# Side-chain swaps in a nanobody against an FtsK gamma domain-containing protein

The nanobody covers a mostly helical surface of an FtsK gamma domain-containing protein from Vibrionaceae, where charged and polar side chains mix with methionines and leucines.

Target sequence: MNHDDLMMKLEQREQRILNQVVVGLSEREVFGTSAIQRLCRIGYNFARRIVELGVSEGLFCSVNDYQFSLTEQGKALSEKIKNQQKQPL

Starting nanobody: QVQLQESGGGLVQPGGSLRLSCAASGRTDIVFRMGWFRQAPGKGREFVASIRSYSGKTDYTDSVKGRFTISRDNAKNTMYLQMNNLKPEDTATYYCARGPSSRNYANENFYQHWGQGTQVTVSS

Predicted complex (target, then binder):
């Protein structure tokens, strides 16, 4: 497995975790990295990367230095993912 | 399974314009990057442009900056590449591609799904 394959798998994992956060924390008014860590069973540094990805994609916004919330786009994405998970065939 | 279909290619004189379309169908991942690559005869496939699904942030290879514009119509689930001031060196097969949102936007190995390509020919 070459370097590009490993990096692609890492980025795919980041995408899956971001989707999990958007769905799993959708009913929270605010959340921090600790909520992401507990939900996804990941370390602090990886949870920080997920926050950075979510902010850069417009799915999270900073409420303050420690707290984040879903944007309207993040809430809409959460509903889209939930709907796709309920459509088998 | 995402399926991608390009259209809009053709023959055009230097200085002309074309708009390529890439329609996505099937079950789609939610957070993703789409892009355009091109391949001239006898050369490798090279990055042209990309757009992020939600932020709308774009990236372009230097040779097309100011001439090409990538955009997306979310209602139609379609990506576009507006190509203006076309030059003979833009002649290639153009492919649309889709992959995870990542910092590696110019590396074709980071795109999972590909269309079959549409030919653009700029005759001198």
């Amino acid at each position: 497995m070459n370097h590009d394959d490993l990096m692609m798998k890492l980025e795919q994992r980041e995408q899956r975790i971001l989707n999990q956060v958007v769905v799993g924390l959708s009913e929270r008014e605010v959340f921090g990295t600790s909520a992401i860590q507990r939900l996804c069973r990941i370390g602090y540094n990886f949870a920080r990367r997920i926050v950075e990805l979510g902010v850069s994609e417009g799915l999270f916004c900073s409420v303050n230095d420690y707290q984040f919330s879903l944007t309207e786009q993040g809430k809409a994405l959460s509903e889209k993912i939930k709907n796709q998970q309920k459509q088998p065939l | 399974q995402v399926q991608l279909q390009e259209s809009g290619g053709g023959l055009v004189q230097p200085g002309g314009s074309l708009r390529l379309s890439c329609a996505a169908s099937g079950r789609t991942d939610i957070v993703f990057r789409m892009g355009w690559f091109r391949q001239a005869p006898g050369k490798g496939r090279e990055f042209v442009a990309s757009i992020r699904s939600y932020s709308g942030k774009t990236d372009y290879t230097d040779s097309v900056k100011g001439r090409f514009t990538i955009s997306r119509d979310n209602a139609k689930n379609t990506m576009y590449l507006q190509m203006n001031n076309l030059k003979p060196e833009d002649t290639a097969t153009y492919y649309c591609a889709r992959g995870p949102s990542s910092r590696n936007y110019a590396n074709e190995n980071f795109y999972q799904h590909w269309g079959q390509g549409t030919q653009v020919t700029v005759s001198s």

Nothing here is measured in a lab: the structures are predicted, and each outcome reflects how a model rates the interface. Every variant is built on, and compared with, the best design so far. Numbering runs sequentially along each chain, with no antibody scheme applied.

## Arg27Phe and Phe110Tyr

This pair scores far below the starting design. Beforehand, Arg27 in CDR1 grazes target Gln84 and Gln87, while Phe110 in CDR3 rests against target Asp4, Met7, Met8 and Glu11. The variant has no reliable binding pose. An added hydroxyl may suit the methionines poorly, but either swap could be responsible.

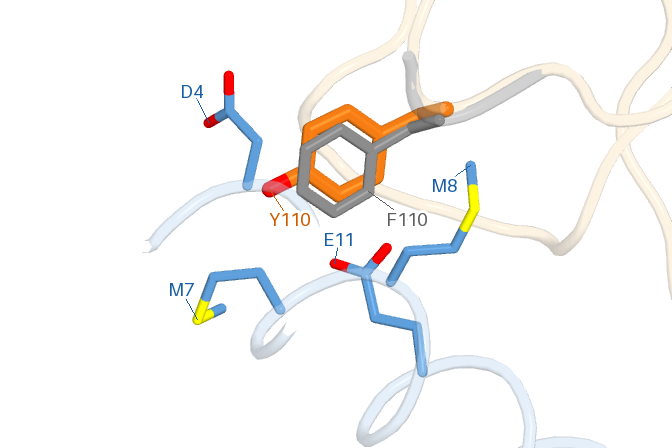
Phe110Tyr beside target Asp4, Met7, Met8 and Glu11, with the old side chain gray, the new one orange and target residues blue. Only one of the repeated predictions is pictured each time, with dashes for its possible hydrogen bonds; the text goes by what most predictions agree on, which may be fewer bonds.

## Ser55Arg and Phe110Pro

The variant scores far below the start. Ser55 in CDR2 originally lies against target Glu57, which might seem to invite an arginine, but the model cannot place this binder with confidence. Proline removes the aromatic ring from the methionines and restricts the backbone, although its effect cannot be separated from the arginine's.

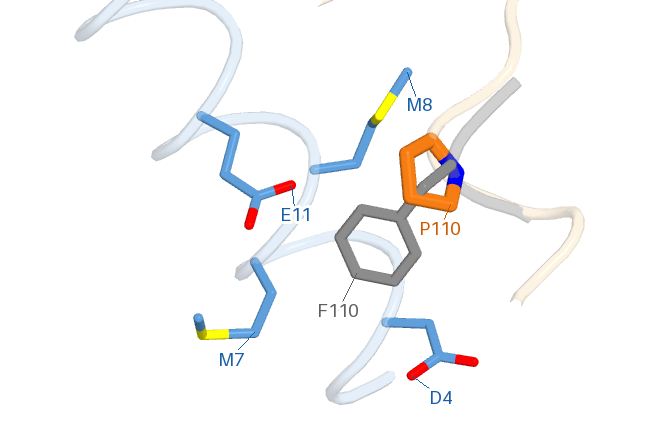
Phe110Pro laid onto the earlier pose, with target Asp4, Met7, Met8 and Glu11.

## Ile30Val

Shortening this CDR1 side chain by one carbon scores below the start. Ile30 has no consistent contact with the target, and the variant's pose is uncertain, so contacts do not explain the drop.

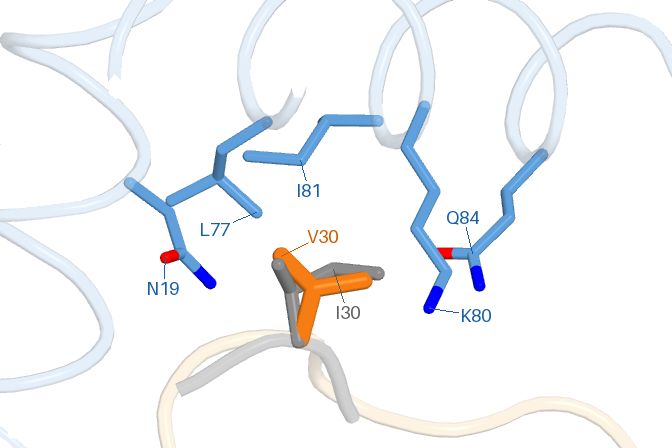
Ile30Val with target Asn19, Leu77, Lys80, Ile81 and Gln84.

## Val31Asn

Val31Asn also scores below the start. Val31 in CDR1 leans on target Glu57, and no dependable pose emerges with asparagine. A polar amide may be a poor substitute for valine's compact nonpolar surface.

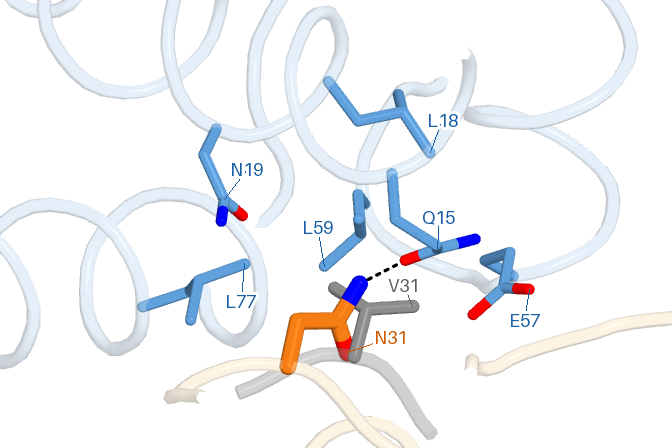
Val31Asn with target residues including Leu18, Glu57 and Leu59.

## Asn104Pro

With proline at this CDR3 position, the design scores far below the start. Asn104 only brushes target Glu11, yet the variant lacks a trustworthy pose. Proline's rigid backbone may distort the loop.

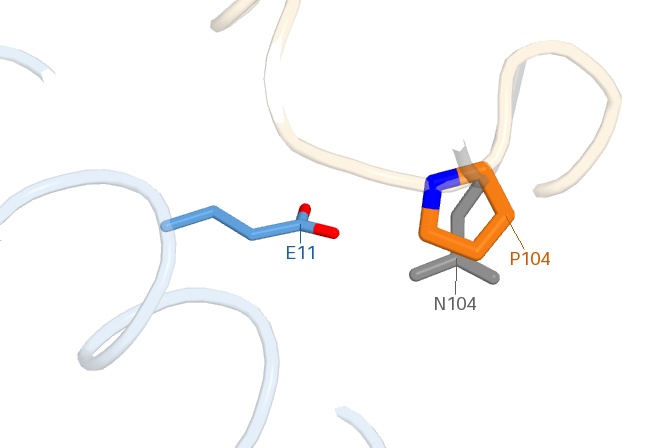
Asn104Pro laid onto the earlier pose, with target Glu11.

## Phe32Leu

Phe32Leu scores far above the start and becomes the best design so far. Phe32 in CDR1 merely skims target Gln15. Leucine nestles against target Gln15, Leu18, Leu53 and Glu57, and its backbone hydrogen-bonds to Gln15.

Backbone hydrogen bonds also appear between binder Ile30 and target Gln15 and between binder Tyr54 and target Gln73, while binder Asn77 bonds to target Lys80. The smaller, branched side chain probably fits a nonpolar patch that the ring cannot, letting the surrounding loops settle.

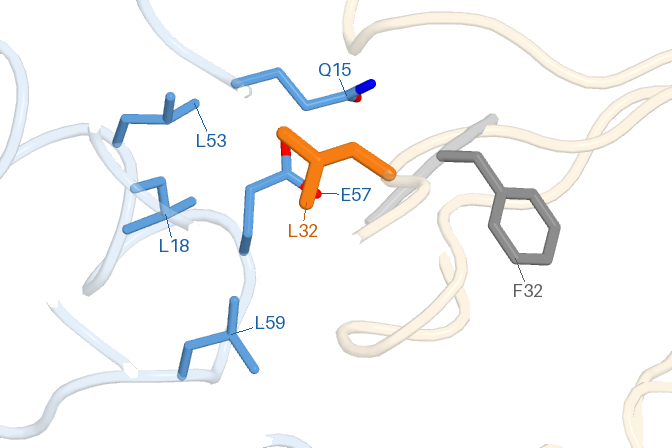
Phe32Leu with target Gln15, Leu18, Leu53, Glu57 and Leu59.

## Tyr54Ser

This CDR2 swap scores far below the Leu32 design. Tyr54 covers target Leu59 and Leu77 and makes a backbone hydrogen bond to Gln73. With serine the pose becomes uncertain, plausibly because so small a side chain leaves both leucines uncovered.

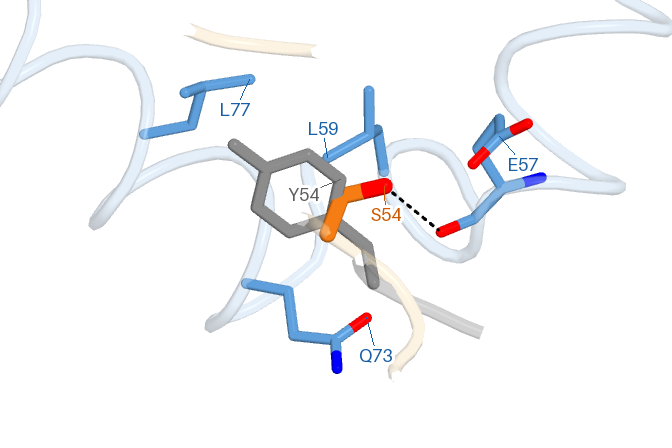
Tyr54Ser with target Glu57, Leu59, Gln73 and Leu77.

## Gly99Tyr and Phe110Ile

Together these CDR3 swaps score far below the best design so far. Tyr99 grazes target Gln15, just as glycine does. Ile110 keeps only a faint touch on target Met8, giving up phenylalanine's broad contact from Asp4 to Glu11.

Binder residues 30 and 32 lose their backbone bonds to Gln15, and new contacts, including a salt bridge from binder Arg33 to target Glu57, do not compensate. The missing ring is a plausible cause, but neither swap is tested alone.

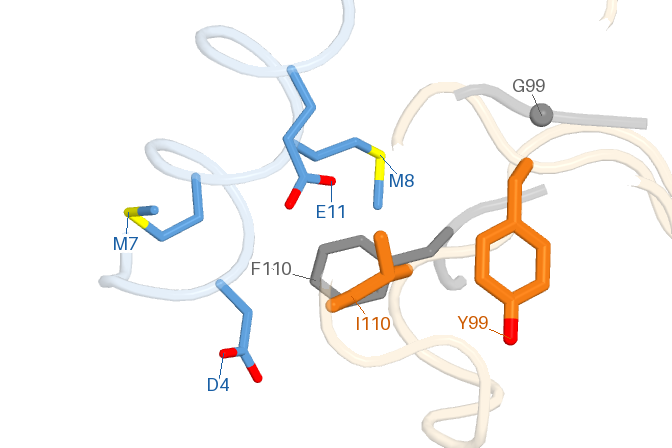
Phe110Ile, made together with Gly99Tyr, with target Asp4, Met7, Met8 and Glu11.

## Asn104Arg

Asn104Arg scores level with the best design so far and is not kept. Asn104 has no lasting target contact in that design, whereas arginine lies along target Met7 and forms a salt bridge with Glu11. The cost of desolvating the charges and fixing a flexible side chain may cancel the benefit.

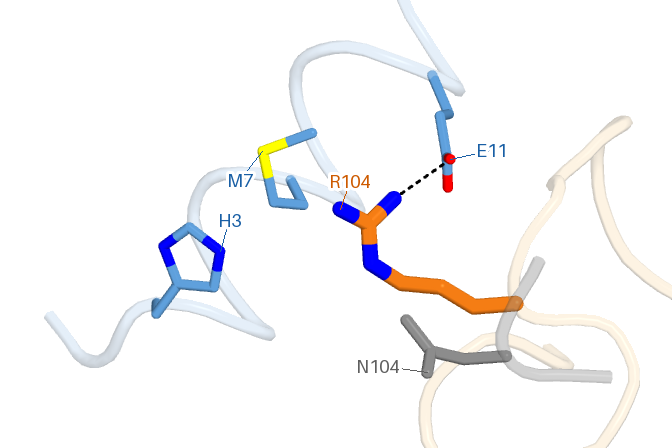
Asn104Arg with target His3, Met7 and Glu11.

## Leu32Ser

Serine here scores far below leucine. It only skims target Gln15, losing the packing against Leu18, Leu53 and Glu57, and the backbone bonds from binder residues 30 and 32 to Gln15 disappear. Smallness alone is therefore not enough: the site seems to need a nonpolar group of intermediate size.

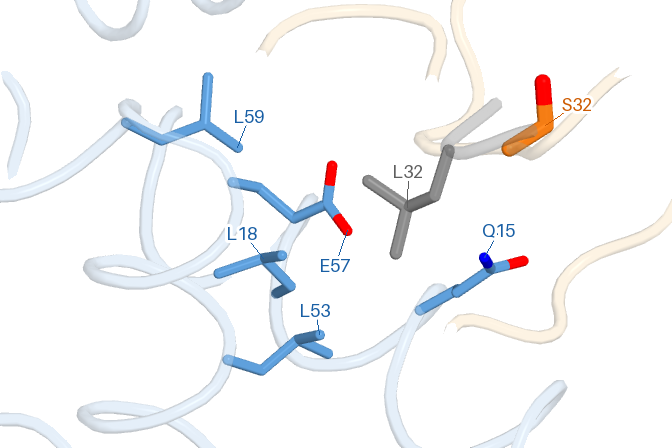
Leu32Ser with target Gln15, Leu18, Leu53, Glu57 and Leu59.

## Thr28Ile and Leu32Phe

This CDR1 pair scores far below the best design so far. Ile28 keeps threonine's backbone hydrogen bond to target Gln84 but has no hydroxyl for the side-chain bond. The restored Phe32 again just grazes target Gln15, and binder Ile30 loses its bond to that residue. The earlier single swap at position 32 suggests that phenylalanine accounts for much of the drop, leaving the effect of Ile28 unknown.

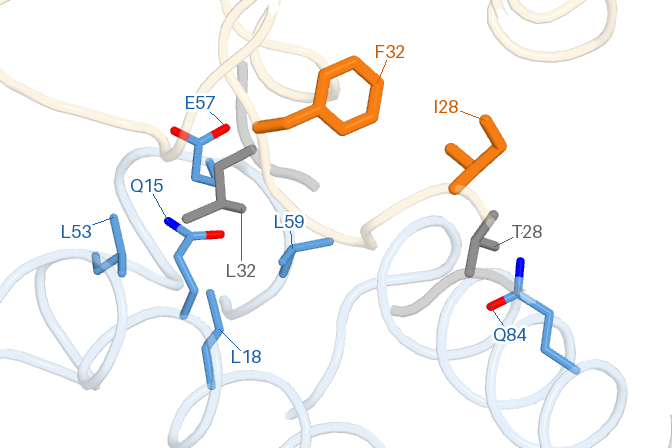
Leu32Phe and Thr28Ile with target residues including Gln15, Leu18, Leu53 and Gln84.

## Gly26Thr

Gly26Thr scores below the best design so far. Gly26 in CDR1 lightly touches target Gln84, and threonine makes no stable contact. So small a change in contact explains little, but the loop may rely on glycine's backbone freedom.

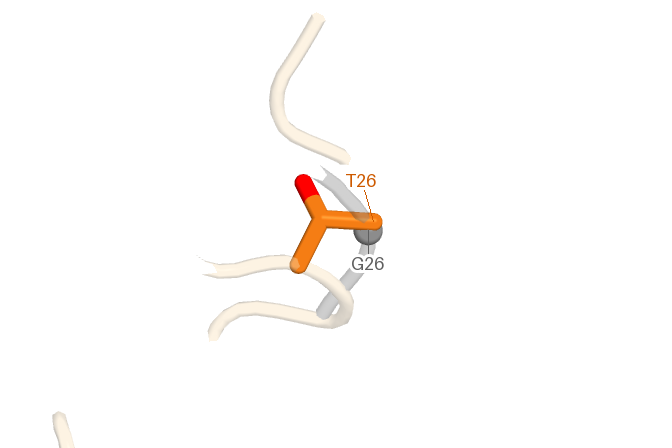
Gly26Thr with the old binder laid onto the new pose, where no target residue is close enough to be drawn.

## Gln112Ser

This CDR3 swap scores above the best design so far and is carried forward with Leu32. Gln112 presses against target Met8 and Gln12, whereas serine hardly reaches them. The contacts do not account for the gain, though a shorter side chain might relieve crowding.

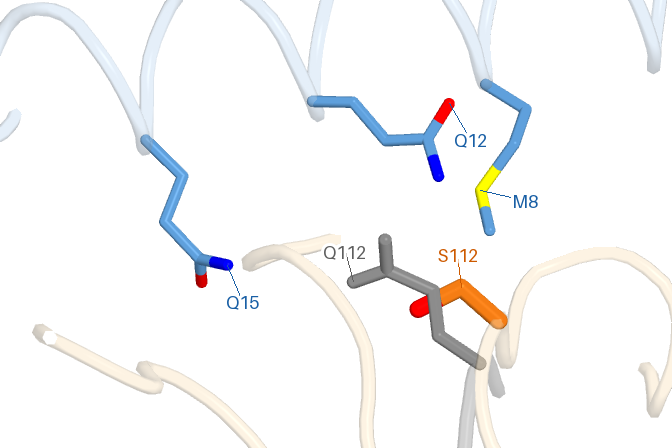
Gln112Ser with target Met8, Gln12 and Gln15.

## Pro100Ala

Alanine at this CDR3 position scores far below proline. Pro100 sits against target Met8, Glu11, Gln12 and Gln15, and alanine retains only Glu11 and Gln12. Binder Ile30 also loses its backbone bond to target Asn19 and its contact with Leu59. The proline ring likely provides both a surface that fits the helix and stiffness for the loop.

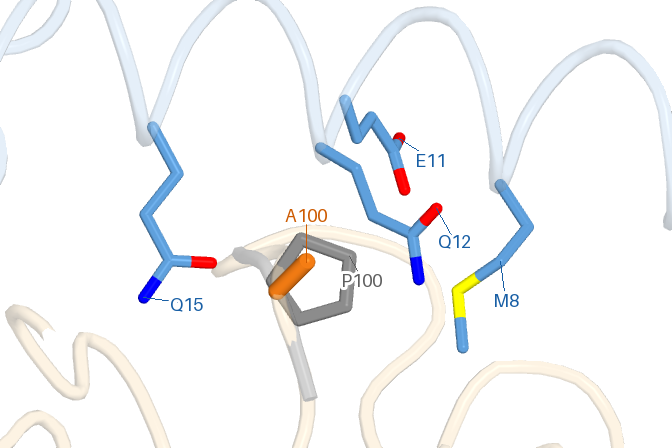
Pro100Ala with target Met8, Glu11, Gln12 and Gln15.

## Ile30Val and Ser55Thr

The pair scores above the best design so far, and both swaps are kept. Like Ile30 in that design, Val30 contacts target Gln15, Leu18, Asn19, Leu59 and Leu77, but its backbone now bonds to Gln15 as well as Asn19. Thr55, with its extra methyl group, rests on target Glu57, which serine by this stage only brushes.

Binder Gly26 gains a backbone bond to target Gln84 and binder Tyr54 reaches target Gly58, while the bond from binder Asn77 to target Lys80 is lost. Ile30Val alone scores below the starting design, so its effect may depend on context, or Thr55 may supply the gain.

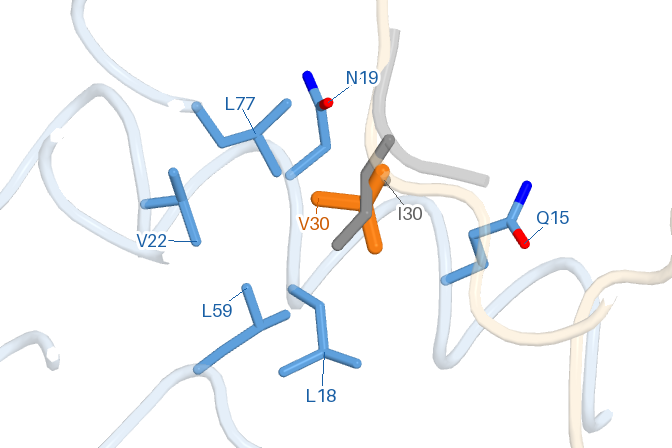
Ile30Val with target Gln15, Leu18, Asn19, Val22, Leu59 and Leu77.

## Gly26Met

The methionine variant scores far below the best design so far. Glycine's backbone bond to target Gln84 gives way to a glancing contact. Binder Val30 also leaves target Leu77, and binder Tyr54 leaves target Gly58. As with threonine, adding a side chain here appears to disturb the placement of CDR1.

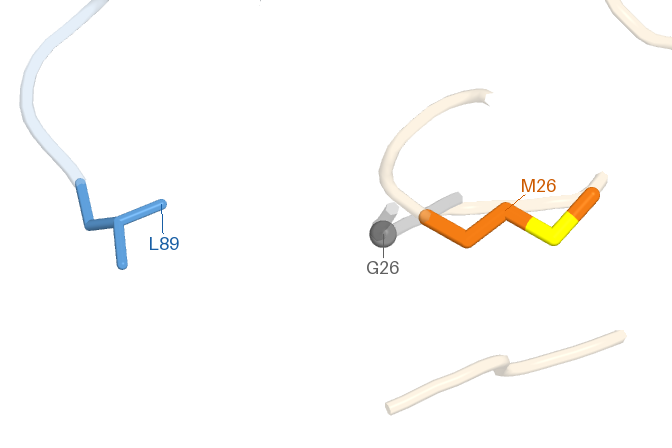
Gly26Met with target Leu89.

## Asn107Arg and Ser112Gln

These CDR3 swaps score about the same as the best design so far and are not adopted. Arg107 forms a salt bridge with target Asp4, which asparagine only grazes, but binder Asn109 loses its hydrogen bond to that aspartate. Gln112 again packs against target Met8 and Gln12. Since glutamine scores below serine in the earlier comparison, opposing effects may cancel here.

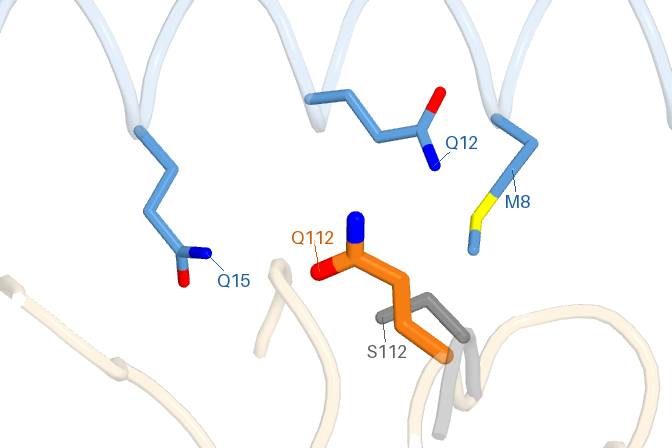
Ser112Gln with target Met8, Gln12 and Gln15.

## The resulting design

The best design overall carries Ile30Val, Phe32Leu, Ser55Thr and Gln112Ser. It scores far above the start, and its interface is predicted with confidence.

Final nanobody: QVQLQESGGGLVQPGGSLRLSCAASGRTDVVLRMGWFRQAPGKGREFVASIRSYTGKTDYTDSVKGRFTISRDNAKNTMYLQMNNLKPEDTATYYCARGPSSRNYANENFYSHWGQGTQVTVSS

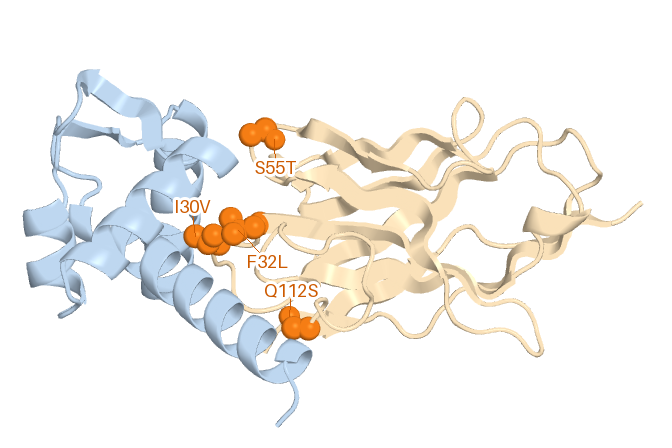
The whole final complex, with the target pale blue, the binder pale orange and the side chains that differ from the start as orange spheres.

## What the target wants from a binder

The predictions favor closely fitted nonpolar side chains over the target's leucines. At binder position 32, leucine suits the patch around target Leu18 and Leu53 far better than phenylalanine or serine. Val30 and the ring of Tyr54 cover target Leu59 and Leu77, with Thr55 against Glu57. The CDR1 backbone adds hydrogen bonds to target Gln15, Asn19 and Gln84, and binder position 26 is best left as glycine.

Along the target's first helix, the models favor binder Pro100 and Phe110 over Met8 and its neighbors, although Phe110 is only ever replaced alongside another swap. A small serine is preferred at binder position 112. Binder Ser101 and Arg103 supply polar contacts to target Glu11, and binder Asn109 does so to target Asp4, though Arg103 also lies near the like charge of target Arg49.

The predictions argue against shrinking binder residues 32, 54 or 100 to serine or alanine, adding a side chain at 26, and placing asparagine at 31 or proline at 104. Variants with an extra arginine at 104 or 107 gain a salt bridge without scoring higher, so fit appears to matter more to predicted binding than added charge.